# Designing a minibinder against a VOC domain-containing protein

The target is a VOC domain-containing protein from Chitinophagaceae.

Target sequence: MGTNAAFAPVLAIKVLAPAVEFYKKAFGAEEVLIVKNEDGSIHVAELTFQGMVFHLHQEMPGPGKERAPETVAGTTVDVGVFLDDPDSLMDKALAAGARLLSAMKDYEYGYRQGSFEDPFGHHWTLQKKLANAWTGVIGPDGQKVG

Starting binder, the first parent sequence: MRLEVEVENDGDEEVEVEAELTDDGILRVLLDFGGSIIDFYRPLSGEEELVDKKNSLTVENKDGKKLKITFTLVEEER

Every structure and every outcome below is computed: a model's prediction of the complex, not a laboratory assay, decides how each design is judged.

## The outer strand and the end of strand 4

The first design carries four mutations, Asp24Ser, Ile37Phe, Glu60Asp and Lys62Arg, and is predicted to be strongly damaging. In the parent sequence, Glu60 on strand 5 and Lys62 just beyond it pair backbone to backbone with the target's Ile34 and Val32. Asp24, in a loop, lies lightly against the target's Pro63, and Ile37 on strand 4 makes slight contact with Glu46 and His55. The mutated binder has no dependable predicted placement, so its new contacts cannot be read and no single mutation can be blamed. The parent sequence stays.

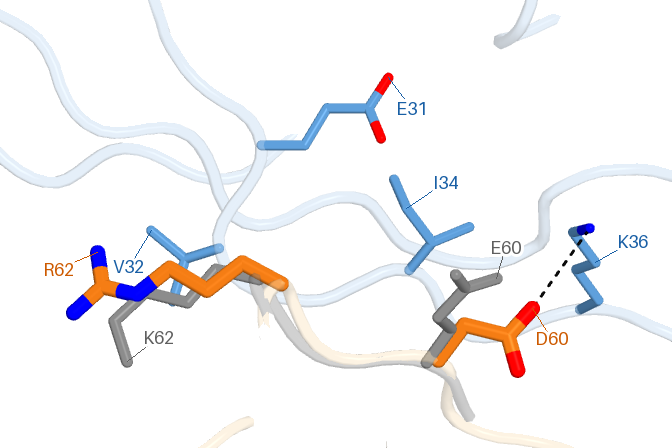
Close-up of Glu60Asp and Lys62Arg near target residues Glu31, Val32, Ile34 and Lys36, with old side chains gray, new ones orange and the target blue. These views use one predicted model apiece and draw its polar contacts as dashes; only those that persist from model to model count as bonds in the text.

The next design has one mutation, Arg42Thr, near the end of strand 4. It is predicted to be advantageous and becomes the parent sequence. Arg42 hydrogen-bonds to the target's Asn37 and packs against His43; Thr42 gives up the hydrogen bond but keeps the packing. Elsewhere, binder Ile26 gains contact with Met60, while Tyr41 loses its packing on His57. Threonine is smaller and uncharged, which may suit the space beside His43 better, though the contacts alone do not account for the gain.

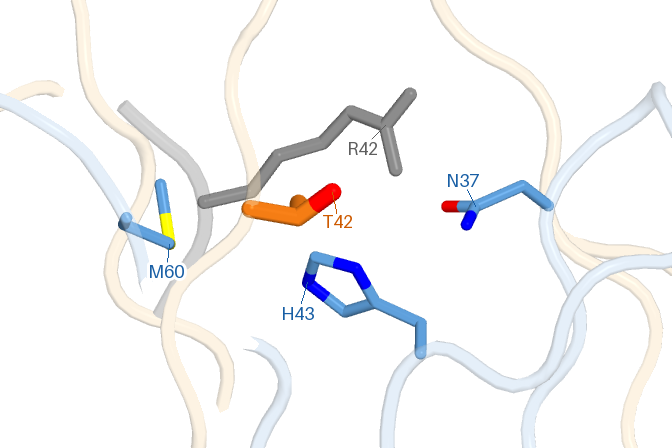
Close-up of Arg42Thr near target residues Asn37, His43 and Met60.

Asp24Arg, Ile37Phe, Tyr41Phe and Glu60Tyr are then combined, and the design far underperforms the parent sequence in silico. Most contacts survive. Phe41 keeps its backbone hydrogen bonds to the target's His43 and His57 and its packing on Met60 and Lys65, and Tyr60 keeps its pairing with Ile34 while adding contact with Lys36. Arg24 packs on Pro63, but it brings a positive charge to a site near Lys65, and Phe37 loses the light touch that Ile37 had on Glu46. Either change could contribute to the predicted loss; the design does not separate them.

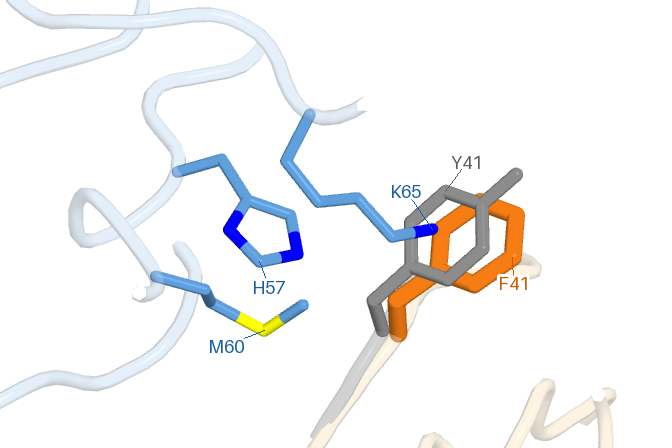
Close-up of Tyr41Phe near target residues His57, Met60 and Lys65.

Glu60Tyr is now tried alone, and it is predicted to be tolerated, with no clear change from the parent sequence, which is kept. The backbone pairing with the target's Ile34 is untouched, and the tyrosine ring packs on Lys36. The likely reason for the neutral result is that this position contributes mainly through its backbone. It also suggests that Glu60Tyr is not what harms the preceding combination.

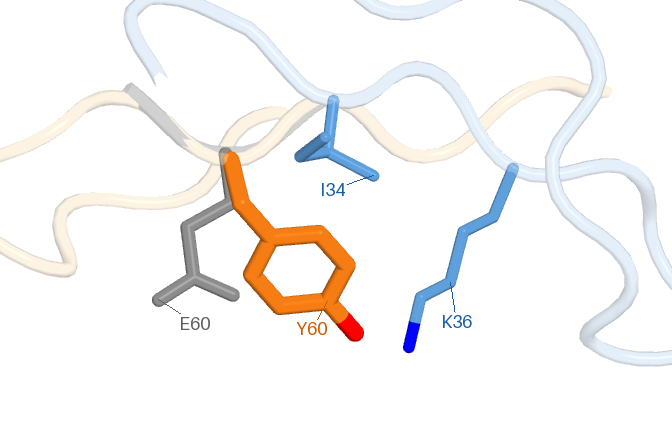
Close-up of Glu60Tyr near target residues Ile34 and Lys36.

## The middle of strand 4

Ile38Leu and Pro43Met come together in the next design, which performs about as well as the parent sequence in silico and does not replace it. Position 38, in the middle of strand 4, packs on the target's Leu33, Val44 and His55 with either side chain. Met43, in the loop after the strand, keeps Pro43's contact with Met60 and reaches Pro61 as well, while Ser56 loses a hydrogen bond to Glu38. Leucine and isoleucine are similar in size and equally greasy, which fits the small effect.

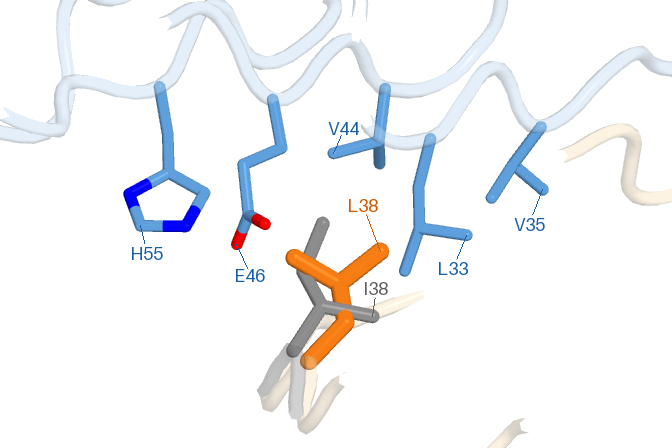
Close-up of Ile38Leu near target residues Leu33, Val35, Val44, Glu46 and His55.

Phe33Tyr, Ser36Met, Phe40Gln and Glu60Val make up the following design, and together they are predicted to impair binding severely. In the parent sequence, Phe33 on strand 3 packs on the target's Leu33, and Phe40 on strand 4 covers Val35, His43 and Val44. Ser36 sits lightly by Val32 and Leu33. The mutant's interface is not predicted with confidence. Replacing the Phe40 ring with a polar glutamine is a plausible cause, but four mutations arrive at once and the blame stays shared. The parent sequence is unchanged.

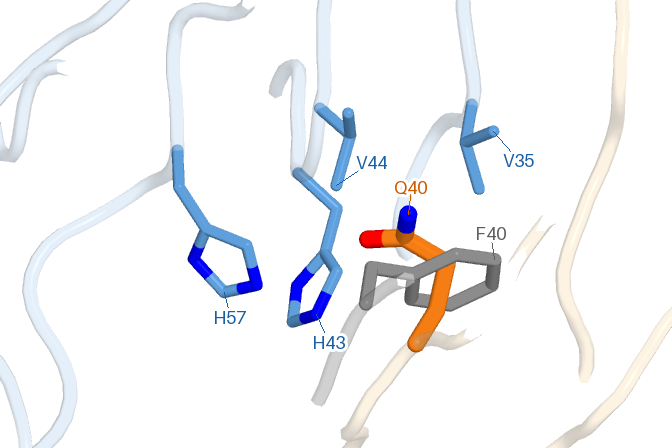
Close-up of Phe40Gln near target residues Val35, His43, Val44 and His57.

Ile38Leu returns, now with Leu57Glu, Val59Ile and Glu60Lys, in a design predicted to be highly damaging. Leu38 keeps all of Ile38's contacts, and Lys60 keeps the backbone pairing with the target's Ile34. On strand 5, Glu57 still lies against Val35 and also meets His43, while Ile59 keeps Val35 but loses Leu33. A charged glutamate against greasy Val35 is the most suspicious change, though this design does not isolate it. The parent sequence carries on.

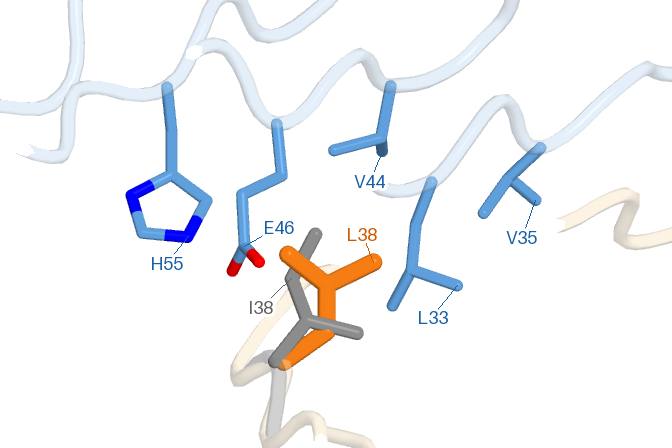
Close-up of Ile38Leu, in the design that also carries Leu57Glu, near target residues Leu33, Val35, Val44, Glu46 and His55.

With Ile38Arg and Asn61Val, the next design is again far worse than the parent sequence in silico. Arg38 forms a salt bridge with the target's Glu46, but Ile38's packing on Leu33, Val44 and His55 disappears. Val61 touches Val32 and Leu33 as lightly as Asn61 did. New salt bridges from Glu60 to Lys36 and from Lys62 to Glu30 do not rescue the prediction. The probable lesson is that charge pairing at position 38 does not repay the lost greasy contact, with the caveat that Asn61Val is present too. The parent sequence is retained.

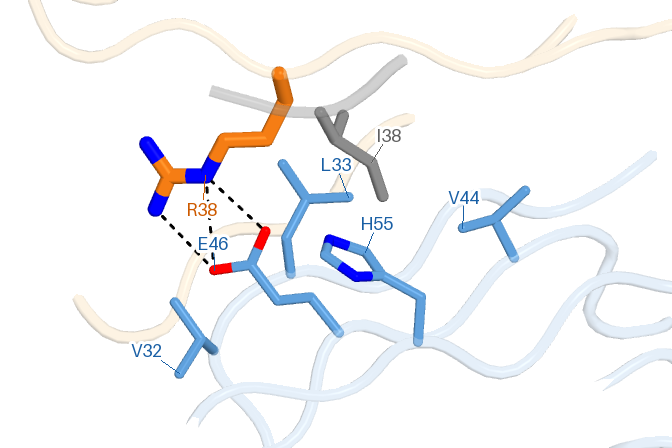
Close-up of Ile38Arg near target residues Val32, Leu33, Val44, Glu46 and His55.

Thr22Glu, Phe33Tyr, Ile38Leu and Ser45Lys form the next combination. It is predicted to improve binding, and all four mutations pass into the parent sequence. Glu22 on strand 2, where threonine had no steady contact, forms a salt bridge with the target's Lys65. Tyr33 keeps the packing on Leu33, and Leu38 holds Leu33 and His55 while exchanging Val44 for Glu46. Lys45, in a loop, touches nothing steadily, and Phe40 loses Val35. The opposite charges of Glu22 and Lys65 offer the clearest explanation, but the gain belongs to the group.

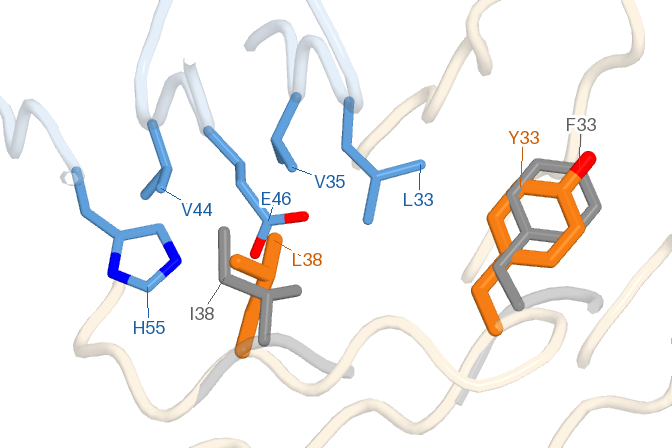
Close-up of Ile38Leu and Phe33Tyr near target residues Leu33, Val35, Val44, Glu46 and His55.

## The Met60 to Lys65 loop and the Glu38 end

Ile26Leu, Tyr41Phe, Leu57Ile and Thr58Ile are predicted to be tolerated as a set, and the parent sequence remains in place. Leu26 on strand 3 still packs on the target's Met60, Ile57 on Val35, and Ile58 still pairs through its backbone with Lys36. Phe41 keeps Met60 and Lys65 but loses one backbone hydrogen bond, to His57. These swaps largely preserve greasy or aromatic character where it meets the target, which probably explains why so little changes.

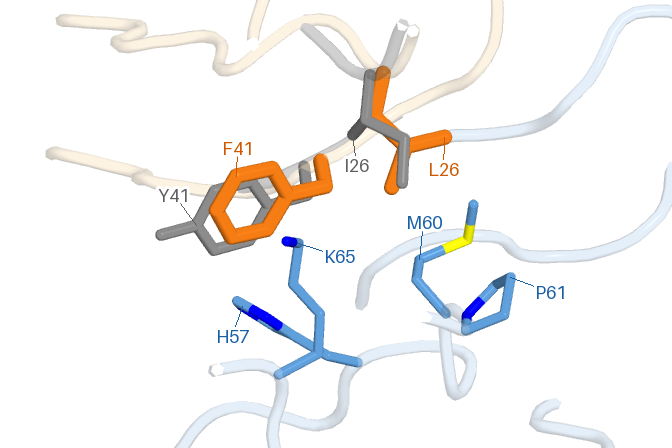
Close-up of Tyr41Phe and Ile26Leu near target residues His57, Met60, Pro61 and Lys65.

The pair Asp24His and Asn61Asp leaves the predicted result about level with the parent sequence, which is kept. Asp24 now forms a salt bridge with the target's Lys65; His24 loses it and only grazes Pro63. Asp61 rests as lightly on Val32 and Leu33 as Asn61 does. Losing the salt bridge appears affordable here, perhaps because Glu22 can also offer Lys65 a negative charge.

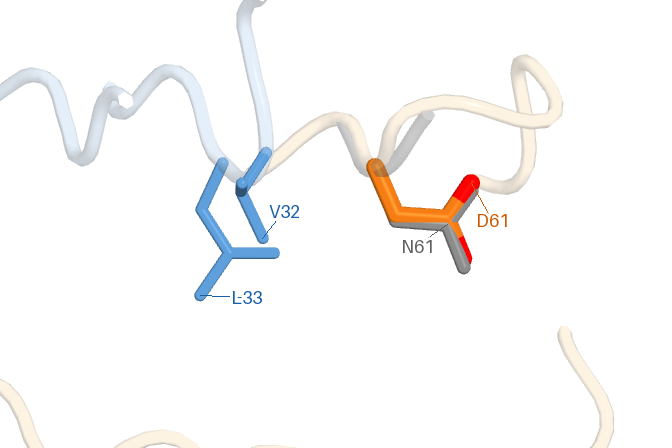
Close-up of Asn61Asp near target residues Val32 and Leu33.

Ser56Thr, a single mutation at the start of strand 5, is predicted to be tolerated, and the parent sequence does not change. Both residues hydrogen-bond to the target's Glu38 and pack against it. Threonine keeps the hydroxyl group and adds only a methyl, which fits the neutral outcome.

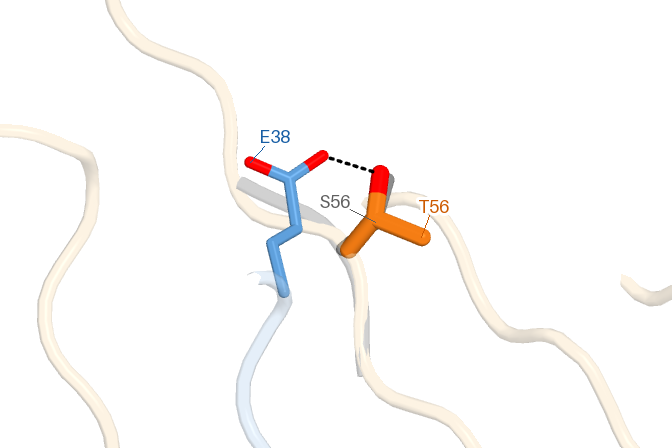
Close-up of Ser56Thr near target residue Glu38.

Ser56Thr appears again alongside Asp24Gly, Asn55Ala and Asn61Ser, and this design too matches the parent sequence in silico without displacing it. Gly24 loses the salt bridge to Lys65, and Ala55 loses a faint contact with Glu38. Thr56 stays on Glu38, now through backbone pairing and packing, and Ser61 remains a light neighbor of Val32 and Leu33. The small effect suggests that the side chains at 24, 55 and 61 carry little of the predicted binding.

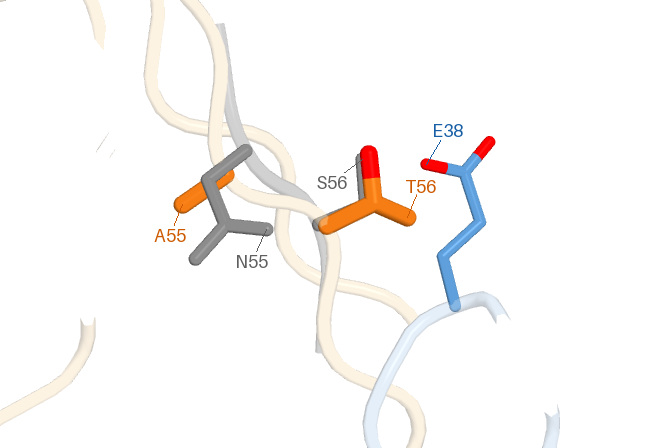
Close-up of Ser56Thr and Asn55Ala near target residue Glu38.

## Strands 3 and 4 together

Glu22Gly, Tyr33Gln, Ser36Gly and Tyr41Val are combined next, with a strongly damaging predicted effect. The parent's Glu22 bridges to the target's Lys65, Tyr33 packs on Leu33, Ser36 contacts Leu33 and hydrogen-bonds to Glu46, and Tyr41 packs on Met60 and Lys65. No reliable placement is predicted for the mutant. The design removes a charge and two aromatic rings at once, a reasonable explanation that cannot be divided among the four mutations. The parent sequence stands.

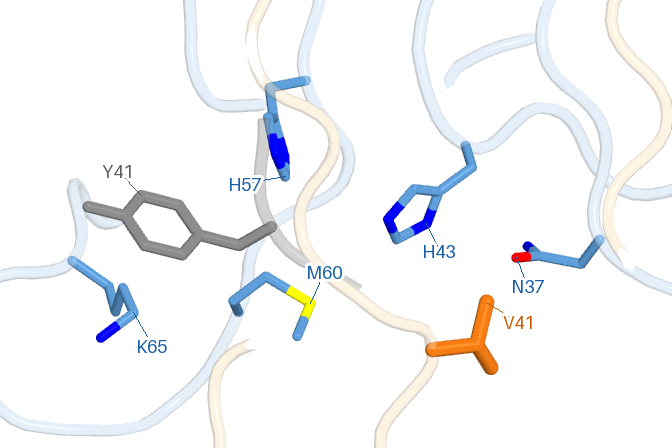
Close-up of Tyr41Val, laid onto the earlier design's pose, near target residues Asn37, His43, His57, Met60 and Lys65.

Ile26Val and Ile37Arg together outperform the parent sequence in silico, and both are carried forward. Val26 keeps the packing on the target's Met60, and Arg37 touches Glu46 and His55 as slightly as Ile37 did. Val59 gains contact with Leu33, while Tyr41 loses a backbone hydrogen bond to His57. Arginine's positive charge is compatible with nearby Glu46, but the listed contacts do not really explain the improvement.

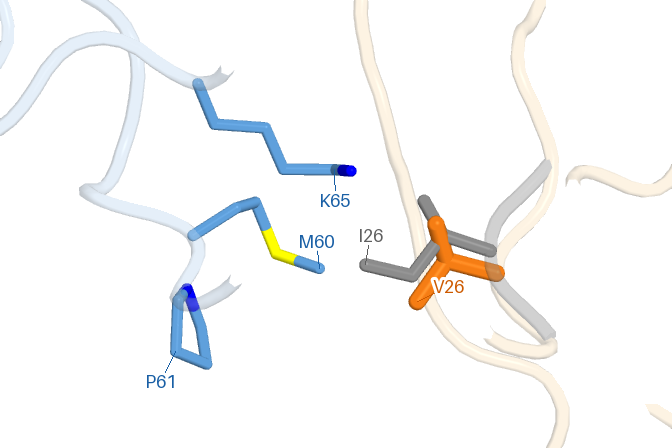
Close-up of Ile26Val near target residues Met60, Pro61 and Lys65.

Asp24Gln, Val26Thr, Leu31Phe and Phe40Ile make a design that falls far below the parent sequence in silico. Gln24 trades the salt bridge with the target's Lys65 for packing on Pro63, although Glu22 now bridges to that lysine. Thr26 only brushes Met60, and Phe31 touches Leu33 no more than Leu31 did. Ile40 keeps Val44 and gains Val35 but loses His43. Weaker greasy contact at 26 and the missing ring at 40 are both possible causes. The parent sequence is kept.

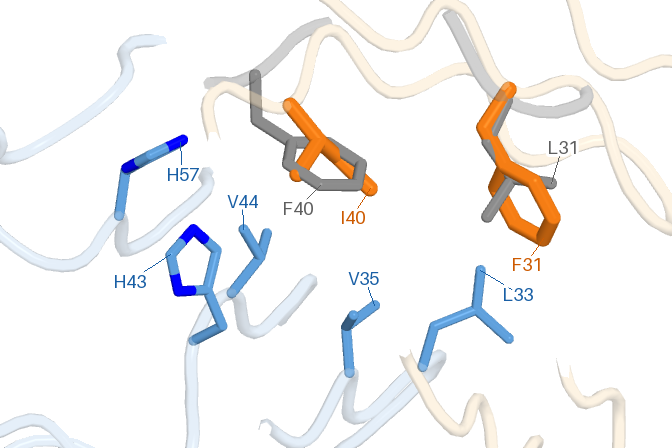
Close-up of Phe40Ile and Leu31Phe near target residues Leu33, Val35, His43, Val44 and His57.

Leu31Ile, Tyr33His, Leu38Asn and Tyr41Phe are likewise predicted to impair binding by a large margin, so the parent sequence is unchanged. Asn38 gains a hydrogen bond to the target's Glu46 but loses its packing on His55, and His33 barely meets Leu33. Ile31 has no steady contact, and Phe41 loses its packing on Met60 and Lys65. The likeliest reason is the loss of greasy surface around Leu33 and His55, though the mutations are not separated.

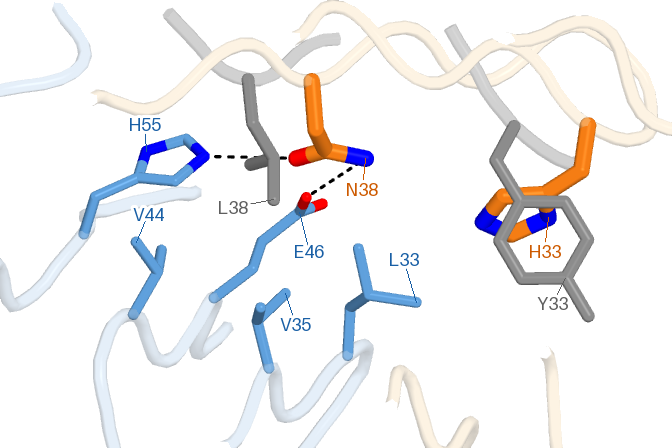
Close-up of Leu38Asn and Tyr33His near target residues Leu33, Val35, Val44, Glu46 and His55.

## What this target wants from a binder

The best design overall combines Thr22Glu, Ile26Val, Phe33Tyr, Ile37Arg, Ile38Leu, Arg42Thr and Ser45Lys, and is predicted to be far better than the starting binder.

Final sequence: MRLEVEVENDGDEEVEVEAELEDDGVLRVLLDYGGSRLDFYTPLKGEEELVDKKNSLTVENKDGKKLKITFTLVEEER

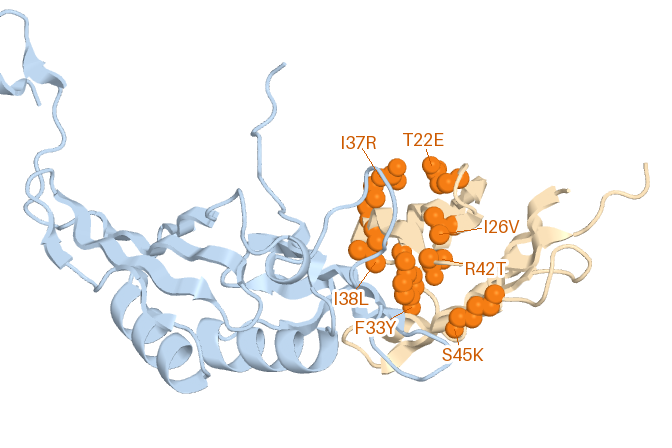
The whole final complex, with the target pale blue, the binder pale orange and the side chains that differ from the start shown as orange spheres.

The predictions favor a greasy and aromatic face on strands 3 and 4, beside a strand 5 that pairs through its backbone with the target's stretch from Val32 to Glu38.

Position 38 wants leucine or isoleucine against the target's Leu33 and His55; arginine and asparagine appear only in strongly damaging designs. Position 33 suits an aromatic ring, phenylalanine or tyrosine, and position 40 is best left as phenylalanine. Position 41 favors tyrosine; phenylalanine is tolerated in one combination but also appears in two poor ones. Position 26 accepts isoleucine, leucine or valine against Met60, and position 57 accepts leucine or isoleucine against Val35.

At the edges, serine or threonine at 56 suits Glu38, and threonine at 42 is preferred to arginine beside His43. A negative charge near Lys65 looks useful, from Glu22 or Asp24, though losing Asp24's is tolerated while Glu22 is present. Position 60 tolerates tyrosine because its backbone does the pairing.

The main thing to avoid is placing polar or charged side chains where the binder covers Leu33, Val35 and His55, even when they gain a new polar contact. Phenylalanine at 37 is also doubtful, since both designs carrying it fare badly. Most of these warnings come from combined mutations, so they are best treated as strong suspicions to test one at a time.